A single tryptophan is the most distinctive residue of this site, a largely helical surface on RNA polymerase subunit sigma-24 from a Chthoniobacterales bacterium. The sequence may cover just one domain of the protein, and the binder is a 94-residue minibinder.

Target: MSRTAAVGTERLIAHGMEQLERARAGEEFSAFHLEAGIAACHSAAATYEVTDWPKILLLYDLFLERNDSPVIALNRAVALAKVHGPAAGLSALEQIKNKPALRKYYLFYSVLAEFQLESNQAEEAGRNLEKALALTSMPAEQDFLARRLRAVRRHGDH

Starting binder: MRRRSRSKNILFRFIEDFVDRLLEEGSEASREIAERLREILRESRNPQELYGRALMFAVFMRERNPDNPEVRRIASFLIDNLHLRYFFGVFEED

Modelled complex:
């Protein structure tokens, strides 16, 4: 690892933590403060497995109190599933206000499918991956979804 | 450091494609942002490192350039589009 990259990451983490503390202190804050805090939580984790998902979930909850966004609610559902499991994630997806705004967002169906797969619902996951694939035209995303769909189908064959 | 199998990872591919589009735009801002993203790509060993660095870069870039609509547009696009690709990119490492 480059020493420059390590120093830059530490500075970014410090800046993100400062913004999180300003938000918790009730100072004027915006989406910037909460987004910087979420980024800092991801950057502070030494590995994916030790990511502080409970703090990330708290930050998304604070974000949604100020900005009722279906995209943010979708991101929160991922954090919620990490903390409380895929059934909680599925419930959170069902509770999203203004869910019709996500109807054409292919990543909504991809997240839904992952929670279903983790809940041993491979047939439902496959159907939602097919829907996600039909909604994206970007080759890299099509390649990703096709690989994921094959993996789900291979799981069902055994 | 050694390059990972990032050519198949959705987050790495997304940012690589975005860098290419920024270079095609050709503005001074687009080129500077593309070069910073290229550095982040080179120094990131996995999707977690890439996401944390790219997201933090985008968040701070937007905040520190309030009078530049091109910078704000690019930063907002990254902020809106990185998270779920990170989420799925981590699962590709398994």
């Amino acid at each position: 690892m480059s020493r420059t990259a390590a120093v830059g990451t530490e500075r970014l983490i410090a800046h993100g933590m400062e913004q999180l503390e300003r938000a918790r202190a009730g100072e004027e804050f915006s989406a910037f403060h909460l987004e910087a805090g979420i980024a800092a939580c991801h950057s502070a984790a030494a590995t994916y497995e030790v990511t502080d998902w409970p703090k990330i979930l708290l930050l998304y909850d604070l974000f949604l109190e100020r900005n009722d966004s279906p995209v943010i609610a979708l991101n929160r559902a991922v954090a919620l599933a990490k903390v409380h499991g895929p059934a909680a994630g599925l419930s959170a997806l069902e509770q999203i206000k203004n869910k019709p705004a996500l109807r054409k967002y292919y990543l909504f169906y991809s997240v839904l499918a992952e929670f279903q797969l983790e809940s041993n619902q491979a047939e439902e996951a496959g159907r939602n991956l097919e829907k996600a694939l039909a909604l994206t035209s970007m080759p890299a995303e099509q390649d990703f979804l096709a690989r994921r769909l094959r993996a789900v189908r291979r799981h069902g064959d055994h | 450091m050694r390059r990972r199998s990032r050519s198949k990872n959705i987050l790495f591919r997304f940012i690589e494609d975005f860098v290419d589009r920024l270079l095609e735009e050709g503005s001074e801002a687009s080129r500077e942002i593309a070069e910073r993203l290229r550095e982040i790509l080179r120094e990131s060993r996995n999707p977690q490192e890439l996401y944390g660095r790219a997201l933090m870069f985008a968040v701070f870039m937007r905040e520190r350039n309030p009078d530049n609509p091109e910078v704000r547009r690019i930063a907002s696009f990254l902020i809106d589009n990185l998270h779920l690709r990170y989420f799925f990119g981590v699962f590709e490492e398994d």

Every structure and every change in binding here is computed by a model, not measured. Each variant is compared with the parent, the best design up to that point, and replacements are always in the binder.

## Position 55

What does L55A, in helix 3, do?

Prediction: The effect is positive. L55 rests on the target's A39, which the alanine only grazes. Meanwhile, binder R53 reaches target T9 and binder M56 reaches target G16. The smaller side chain may let the helix settle better against the target. L55A is carried forward.

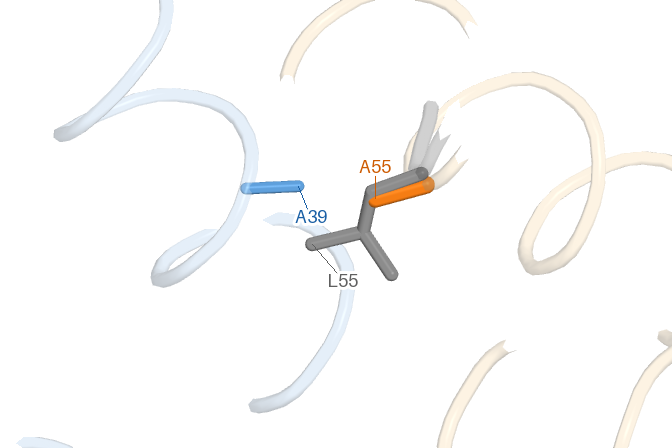
L55A beside target A39, with the old side chain gray, the new one orange and the target blue. Throughout, dashed lines are the polar contacts of just the one model drawn; a bond that most other predictions lack is treated as absent in the text.

## Positions 85 and 88

How do R85Y and F88Y fare in helix 4?

Prediction: The effect is strongly negative, and the parent stays. Y85 trades a salt bridge with target E141 for hydrogen bonds to E141 and Y106. Y88 hydrogen-bonds to target S110 but loses the phenylalanine's contact with V111. Burying a hydroxyl in this partly nonpolar patch may be costly, though either replacement could be responsible.

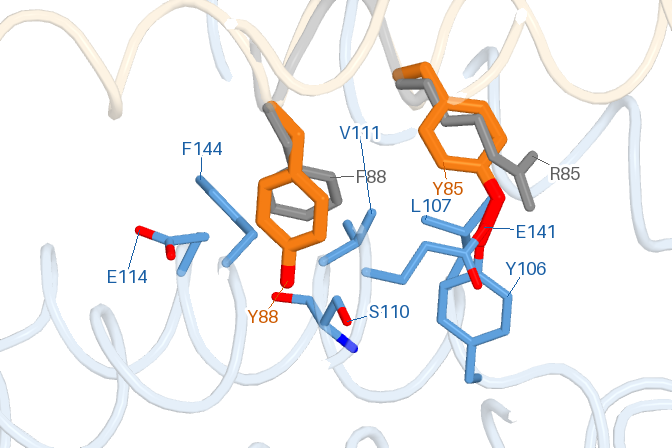
R85Y and F88Y among target Y106, L107, S110, V111, E141 and F144.

## Position 59

What follows from V59K, in helix 3?

Prediction: A strongly negative effect rules it out. The valine fits against target F32, E35 and A36. Lysine keeps F32 and A36 and stretches to Q19, but leaves E35, forming no salt bridge with it. Binder M56 also loses target A39 and A40. A long, charged chain probably suits this spot less well than a compact nonpolar one.

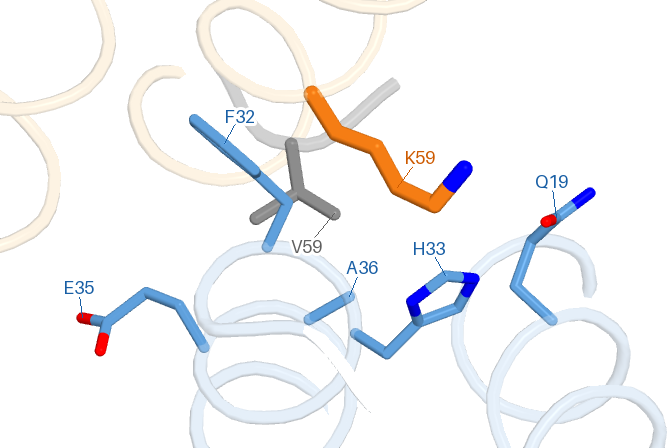
V59K near target Q19, F32, E35 and A36.

## Positions 53, 84, 90 and 91

What if R53N in helix 3 joins L84V, V90R and F91L in helix 4?

Prediction: Together their effect is strongly negative, so the set is dropped. N53 gives up target T9, and V84 keeps target L107 and V111 but falls short of L74 and N75. R90 stays on target Y48 and adds a salt bridge to E49, while L91 retains target E114. Lost packing may outweigh the new charge pair, but no single cause is isolated.

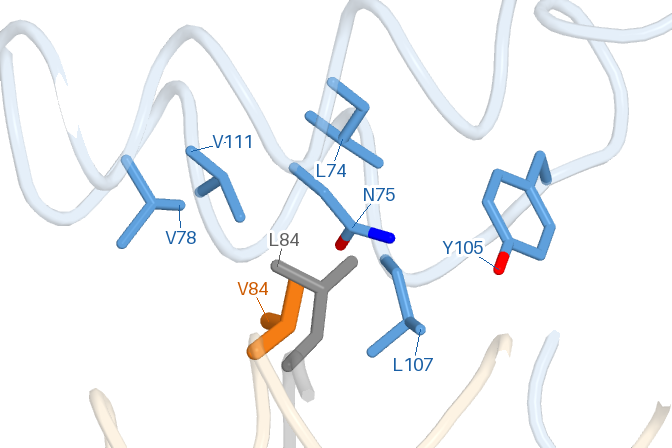
L84V among target L74, N75, L107 and V111.

## Positions 32 and 88

How does the binder respond to E32D in helix 2 and F88R in helix 4?

Prediction: The effect is strongly negative, and neither is kept. Binder position 32 has no lasting target contact in either form, which makes F88R the likelier cause. The arginine gains a hydrogen bond to target S110 and a salt bridge to E141, but loses V111 and E114. These polar bonds may not repay the cost of placing a charge between target L107 and F144.

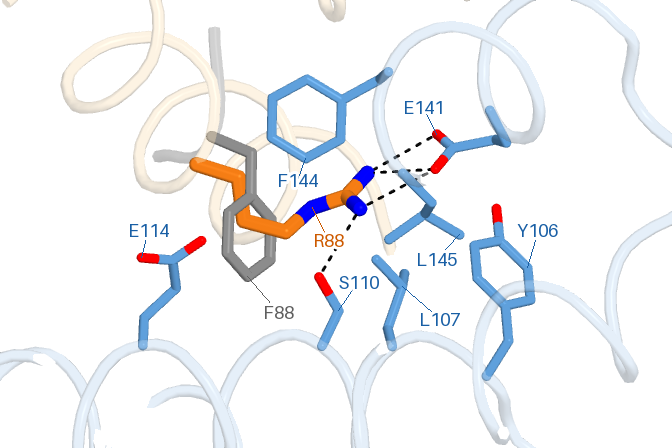
F88R near target L107, S110, E114, E141 and F144.

## Positions 59, 63, 87 and 91

What comes of V59I and E63K in helix 3, with F87K and F91Y in helix 4?

Prediction: The effect is negative, and the parent stands. I59 loses target A36, while K63 still lies on target F32. K87 leaves target V78 and K82 for H42, T51 and W53, perhaps pushed away by the like charge of K82. Y91 moves from target E114 to F144 and R147. The whole binder shifts, making blame hard to assign.

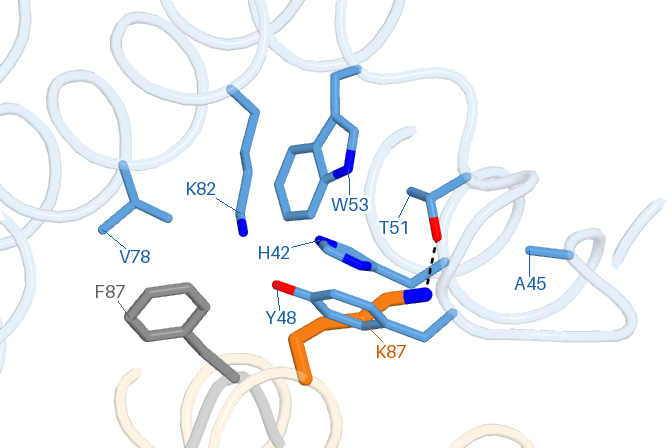
F87K among target H42, T51, W53, V78 and K82.

## Position 43

Does E43D, in helix 2, matter?

Prediction: Its effect is neutral, and it is not adopted. The glutamate brushes target T9 and the aspartate brushes target A5. Shortening a side chain so loosely engaged, while keeping its charge, seems to change little.

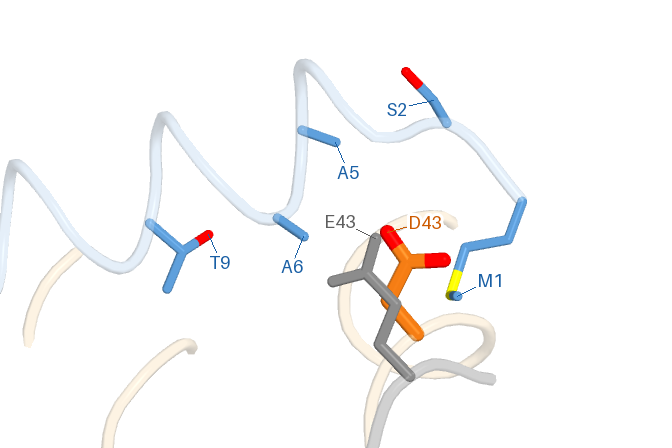
E43D near target A5 and T9.

## Positions 91 and 94

What about F91L in helix 4, with D94R on the binder's tail?

Prediction: The pair has a positive effect and enters the parent. L91 lies against target E114, as the phenylalanine does. D94 has no stable partner, whereas R94 forms a salt bridge with target E49. Reversing the charge near that acid is a plausible explanation, although the leucine may contribute too.

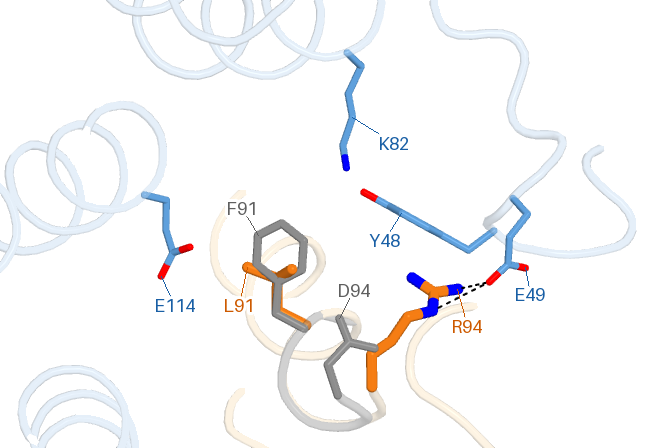
F91L and D94R with target Y48, E49, K82 and E114.

## Positions 14, 80, 87 and 88

How does F14Y in helix 1 combine with D80E, F87L and F88L in helix 4?

Prediction: This combination has a negative effect and is set aside. Position 14 only skims target E141 either way, and E80 loses faint contacts with target V71, N75 and Y105. L87 keeps target V78 but swaps K82 for W53. L88 holds target S110 and F144 while releasing L107, V111 and E114. Shrinking both neighboring rings may thin the packing too much, but their separate effects are unknown.

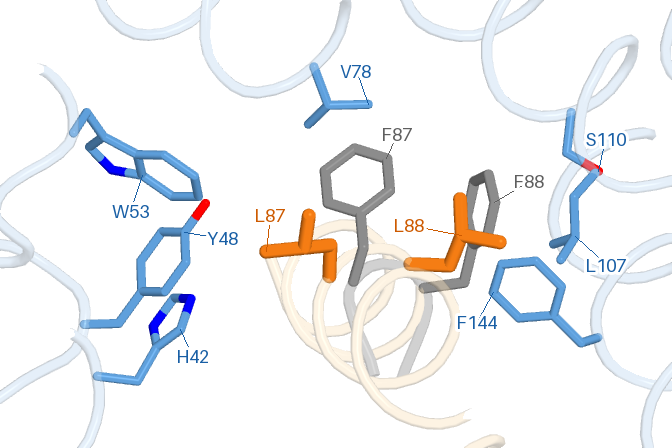
F87L and F88L near target W53, V78, L107, S110 and F144.

## Positions 10, 13, 56 and 86

What do I10Y and R13F in helix 1, M56W in helix 3 and Y86T in helix 4 do together?

Prediction: Their effect is strongly negative, leaving the parent in place. Y10 spreads from target F144 onto A140 and E141, and F13 stays on A140. W56 keeps target L12 but exchanges A39 and A40 for G16 and A36, while binder F60 loses target F32. T86 no longer reaches target H42 or Y48. Both a bulky ring at 56 and a missing ring at 86 could hurt.

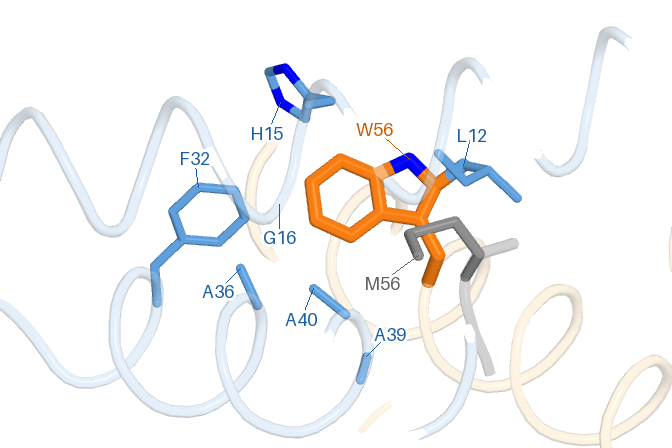
M56W among target L12, G16, F32, A36, A39 and A40.

## Position 84

What happens with L84P, within helix 4?

Prediction: Strongly negative is the effect here, so the leucine stays. Proline keeps target N75 and L107 but loses L74 and V111. It probably fills this hydrophobic pocket poorly, and its lack of a backbone NH may also disturb the helix.

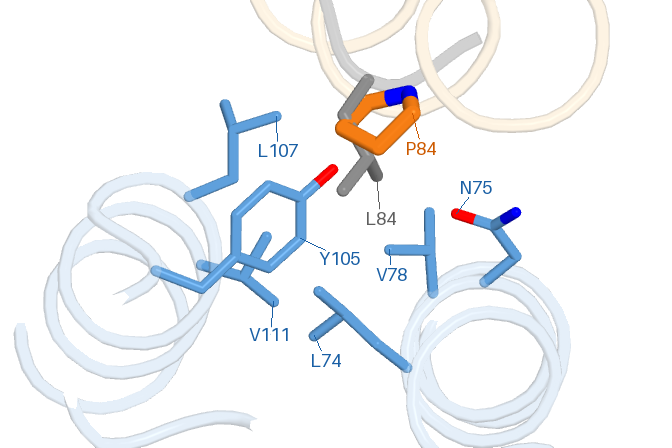
L84P among target L74, N75, L107 and V111.

## Positions 13 and 79

Do R13K in helix 1 and I79L in helix 4 make a difference?

Prediction: The effect is neutral, and the parent is unchanged. Lysine preserves the arginine's charge and its contact with target A140. L79 sits more loosely against target E35 than the isoleucine, while binder H83 gains target W53. Both replacements conserve the chemistry, which may be why little changes.

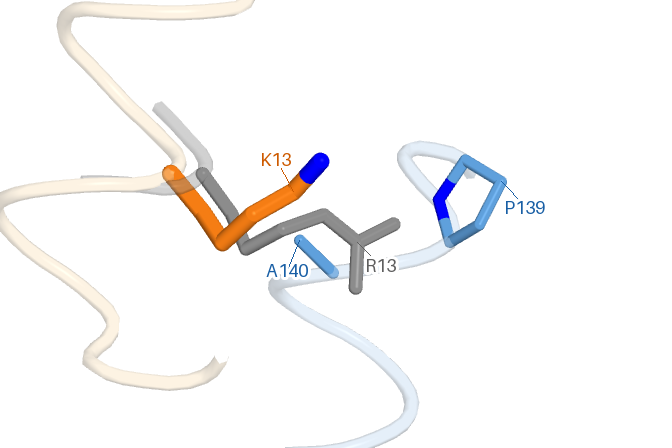
R13K beside target P139 and A140.

## Positions 85 and 94

How do R85V in helix 4 and R94Y on the tail perform?

Prediction: A negative effect keeps them out. V85 loses the salt bridge to target E141 and only grazes Y106 and L107. Y94 replaces the salt bridge to target E49 with a hydrogen bond and packing. The lost charge pairs or valine's short reach could explain the result.

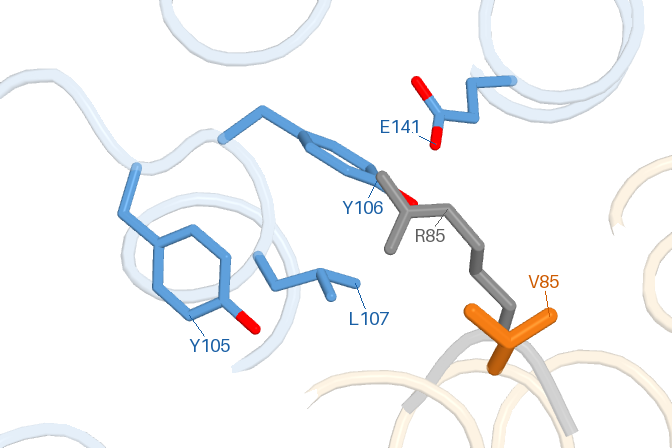
R85V near target Y105, Y106, L107 and E141.

## Positions 81, 83, 85 and 88

What is the outcome of N81S, H83E, R85L and F88L, all in helix 4?

Prediction: The effect is positive, and all four are carried forward. S81 preserves a hydrogen bond to target Y105. H83 packs against target H42, N75 and V78, whereas E83 hydrogen-bonds to H42 and Y60, both able to donate to a carboxylate. L85 gives up the salt bridge to target E141 but, unlike valine, stays packed on L107. L88 keeps target S110, E114 and F144 while losing L107 and V111.

The glutamate's bonds are a plausible source of the gain, though not an isolated one. F88L also appears in an earlier losing variant, so it may be tolerated rather than helpful.

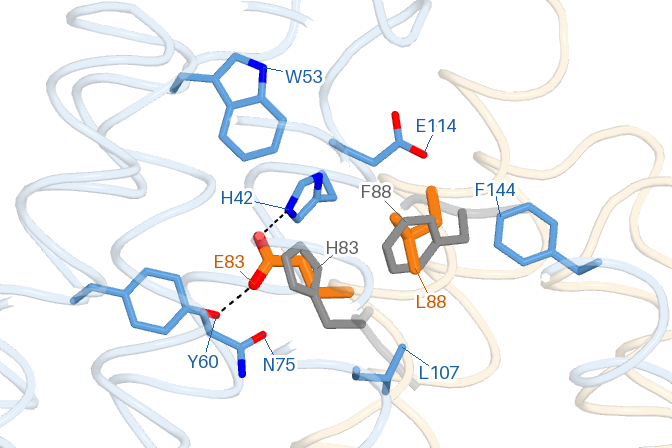
H83E and F88L with target H42, Y60, N75, L107, E114 and F144.

## Position 67

Does D67E, in a binder loop, change anything?

Prediction: The effect is neutral, and the aspartate remains. Neither acid makes a lasting contact with the target, so the extra length probably has nothing to act on.

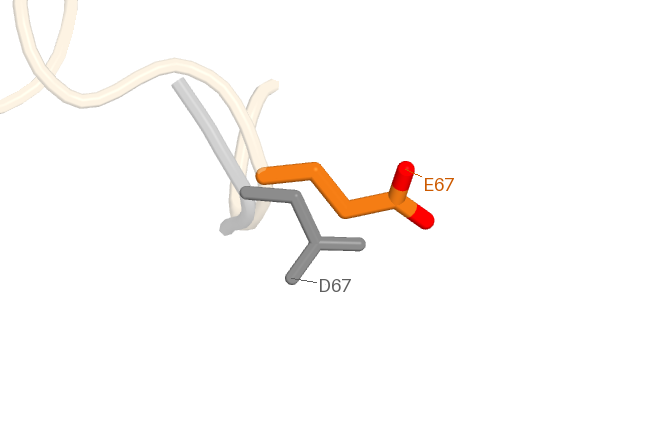
D67E, with no target residue close enough to draw.

## Positions 63, 83, 88 and 94

What results from E63R in helix 3, E83R and L88F in helix 4, and R94D on the tail?

Prediction: The effect is strongly negative, and the set is discarded. In the parent, E63 lies on target F32, E83 bonds to target H42 and Y60, and L88 meets target S110, E114 and F144. R94 by now has no steady partner. The variant cannot be placed reliably on the target, so its contacts cannot explain the result. Reversing the charge at 83 is one suspect among several.

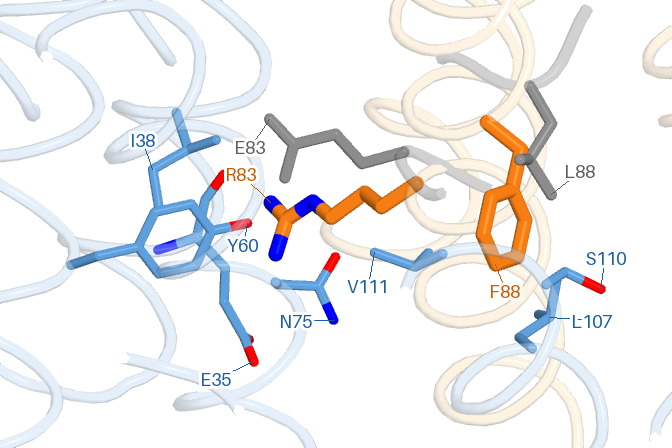
E83R and L88F, laid onto the parent's pose, near target E35, Y60, N75, L107 and S110.

## The resulting design

The best design carries L55A, N81S, H83E, R85L, F88L, F91L and D94R. Its predicted effect relative to the start is strongly positive, and its interface is modelled with confidence.

Sequence: MRRRSRSKNILFRFIEDFVDRLLEEGSEASREIAERLREILRESRNPQELYGRAAMFAVFMRERNPDNPEVRRIASFLIDSLELLYFLGVLEER

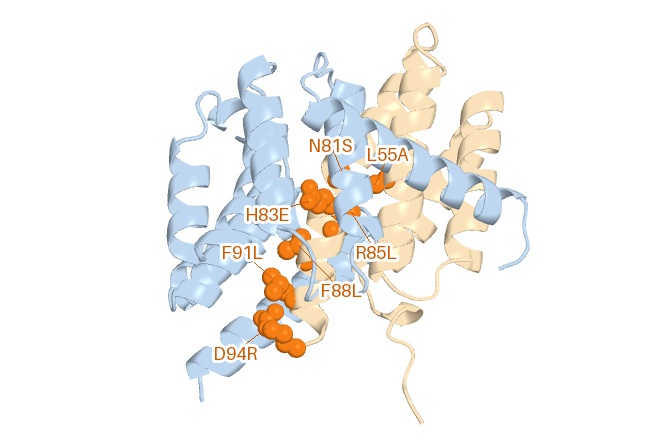
The whole complex, with the target pale blue, the binder pale orange and the side chains that differ from the start as orange spheres.

## What this target wants

Binder helices 3 and 4 carry most of the modelled interface, with helix 1 covering target M138 to F144. On helix 3, the predictions favor a small residue at 55, facing target A39, and a compact nonpolar valine at 59, against target F32 and A36. The best design also keeps a flexible M56 on target L12, A39 and A40, and a salt bridge from R62 to target E35.

On helix 4, they favor leucine at 84, between target L74 and L107. With evidence only from combined replacements, they also favor glutamate at 83 for target H42 and Y60, aromatic rings at 86 and 87 for target Y48 and V78, and phenylalanine or leucine at 88 against target F144. Leucines fit at 85 and 91. Arginine at 94 may help near target E49, though that salt bridge does not persist.

The predictions most clearly argue against lysine at 59 and proline at 84. Tyrosine or arginine at 88 also looks risky, since new polar bonds there accompany large predicted losses. Conservative changes at peripheral positions such as 43 and 67 are expected to do little.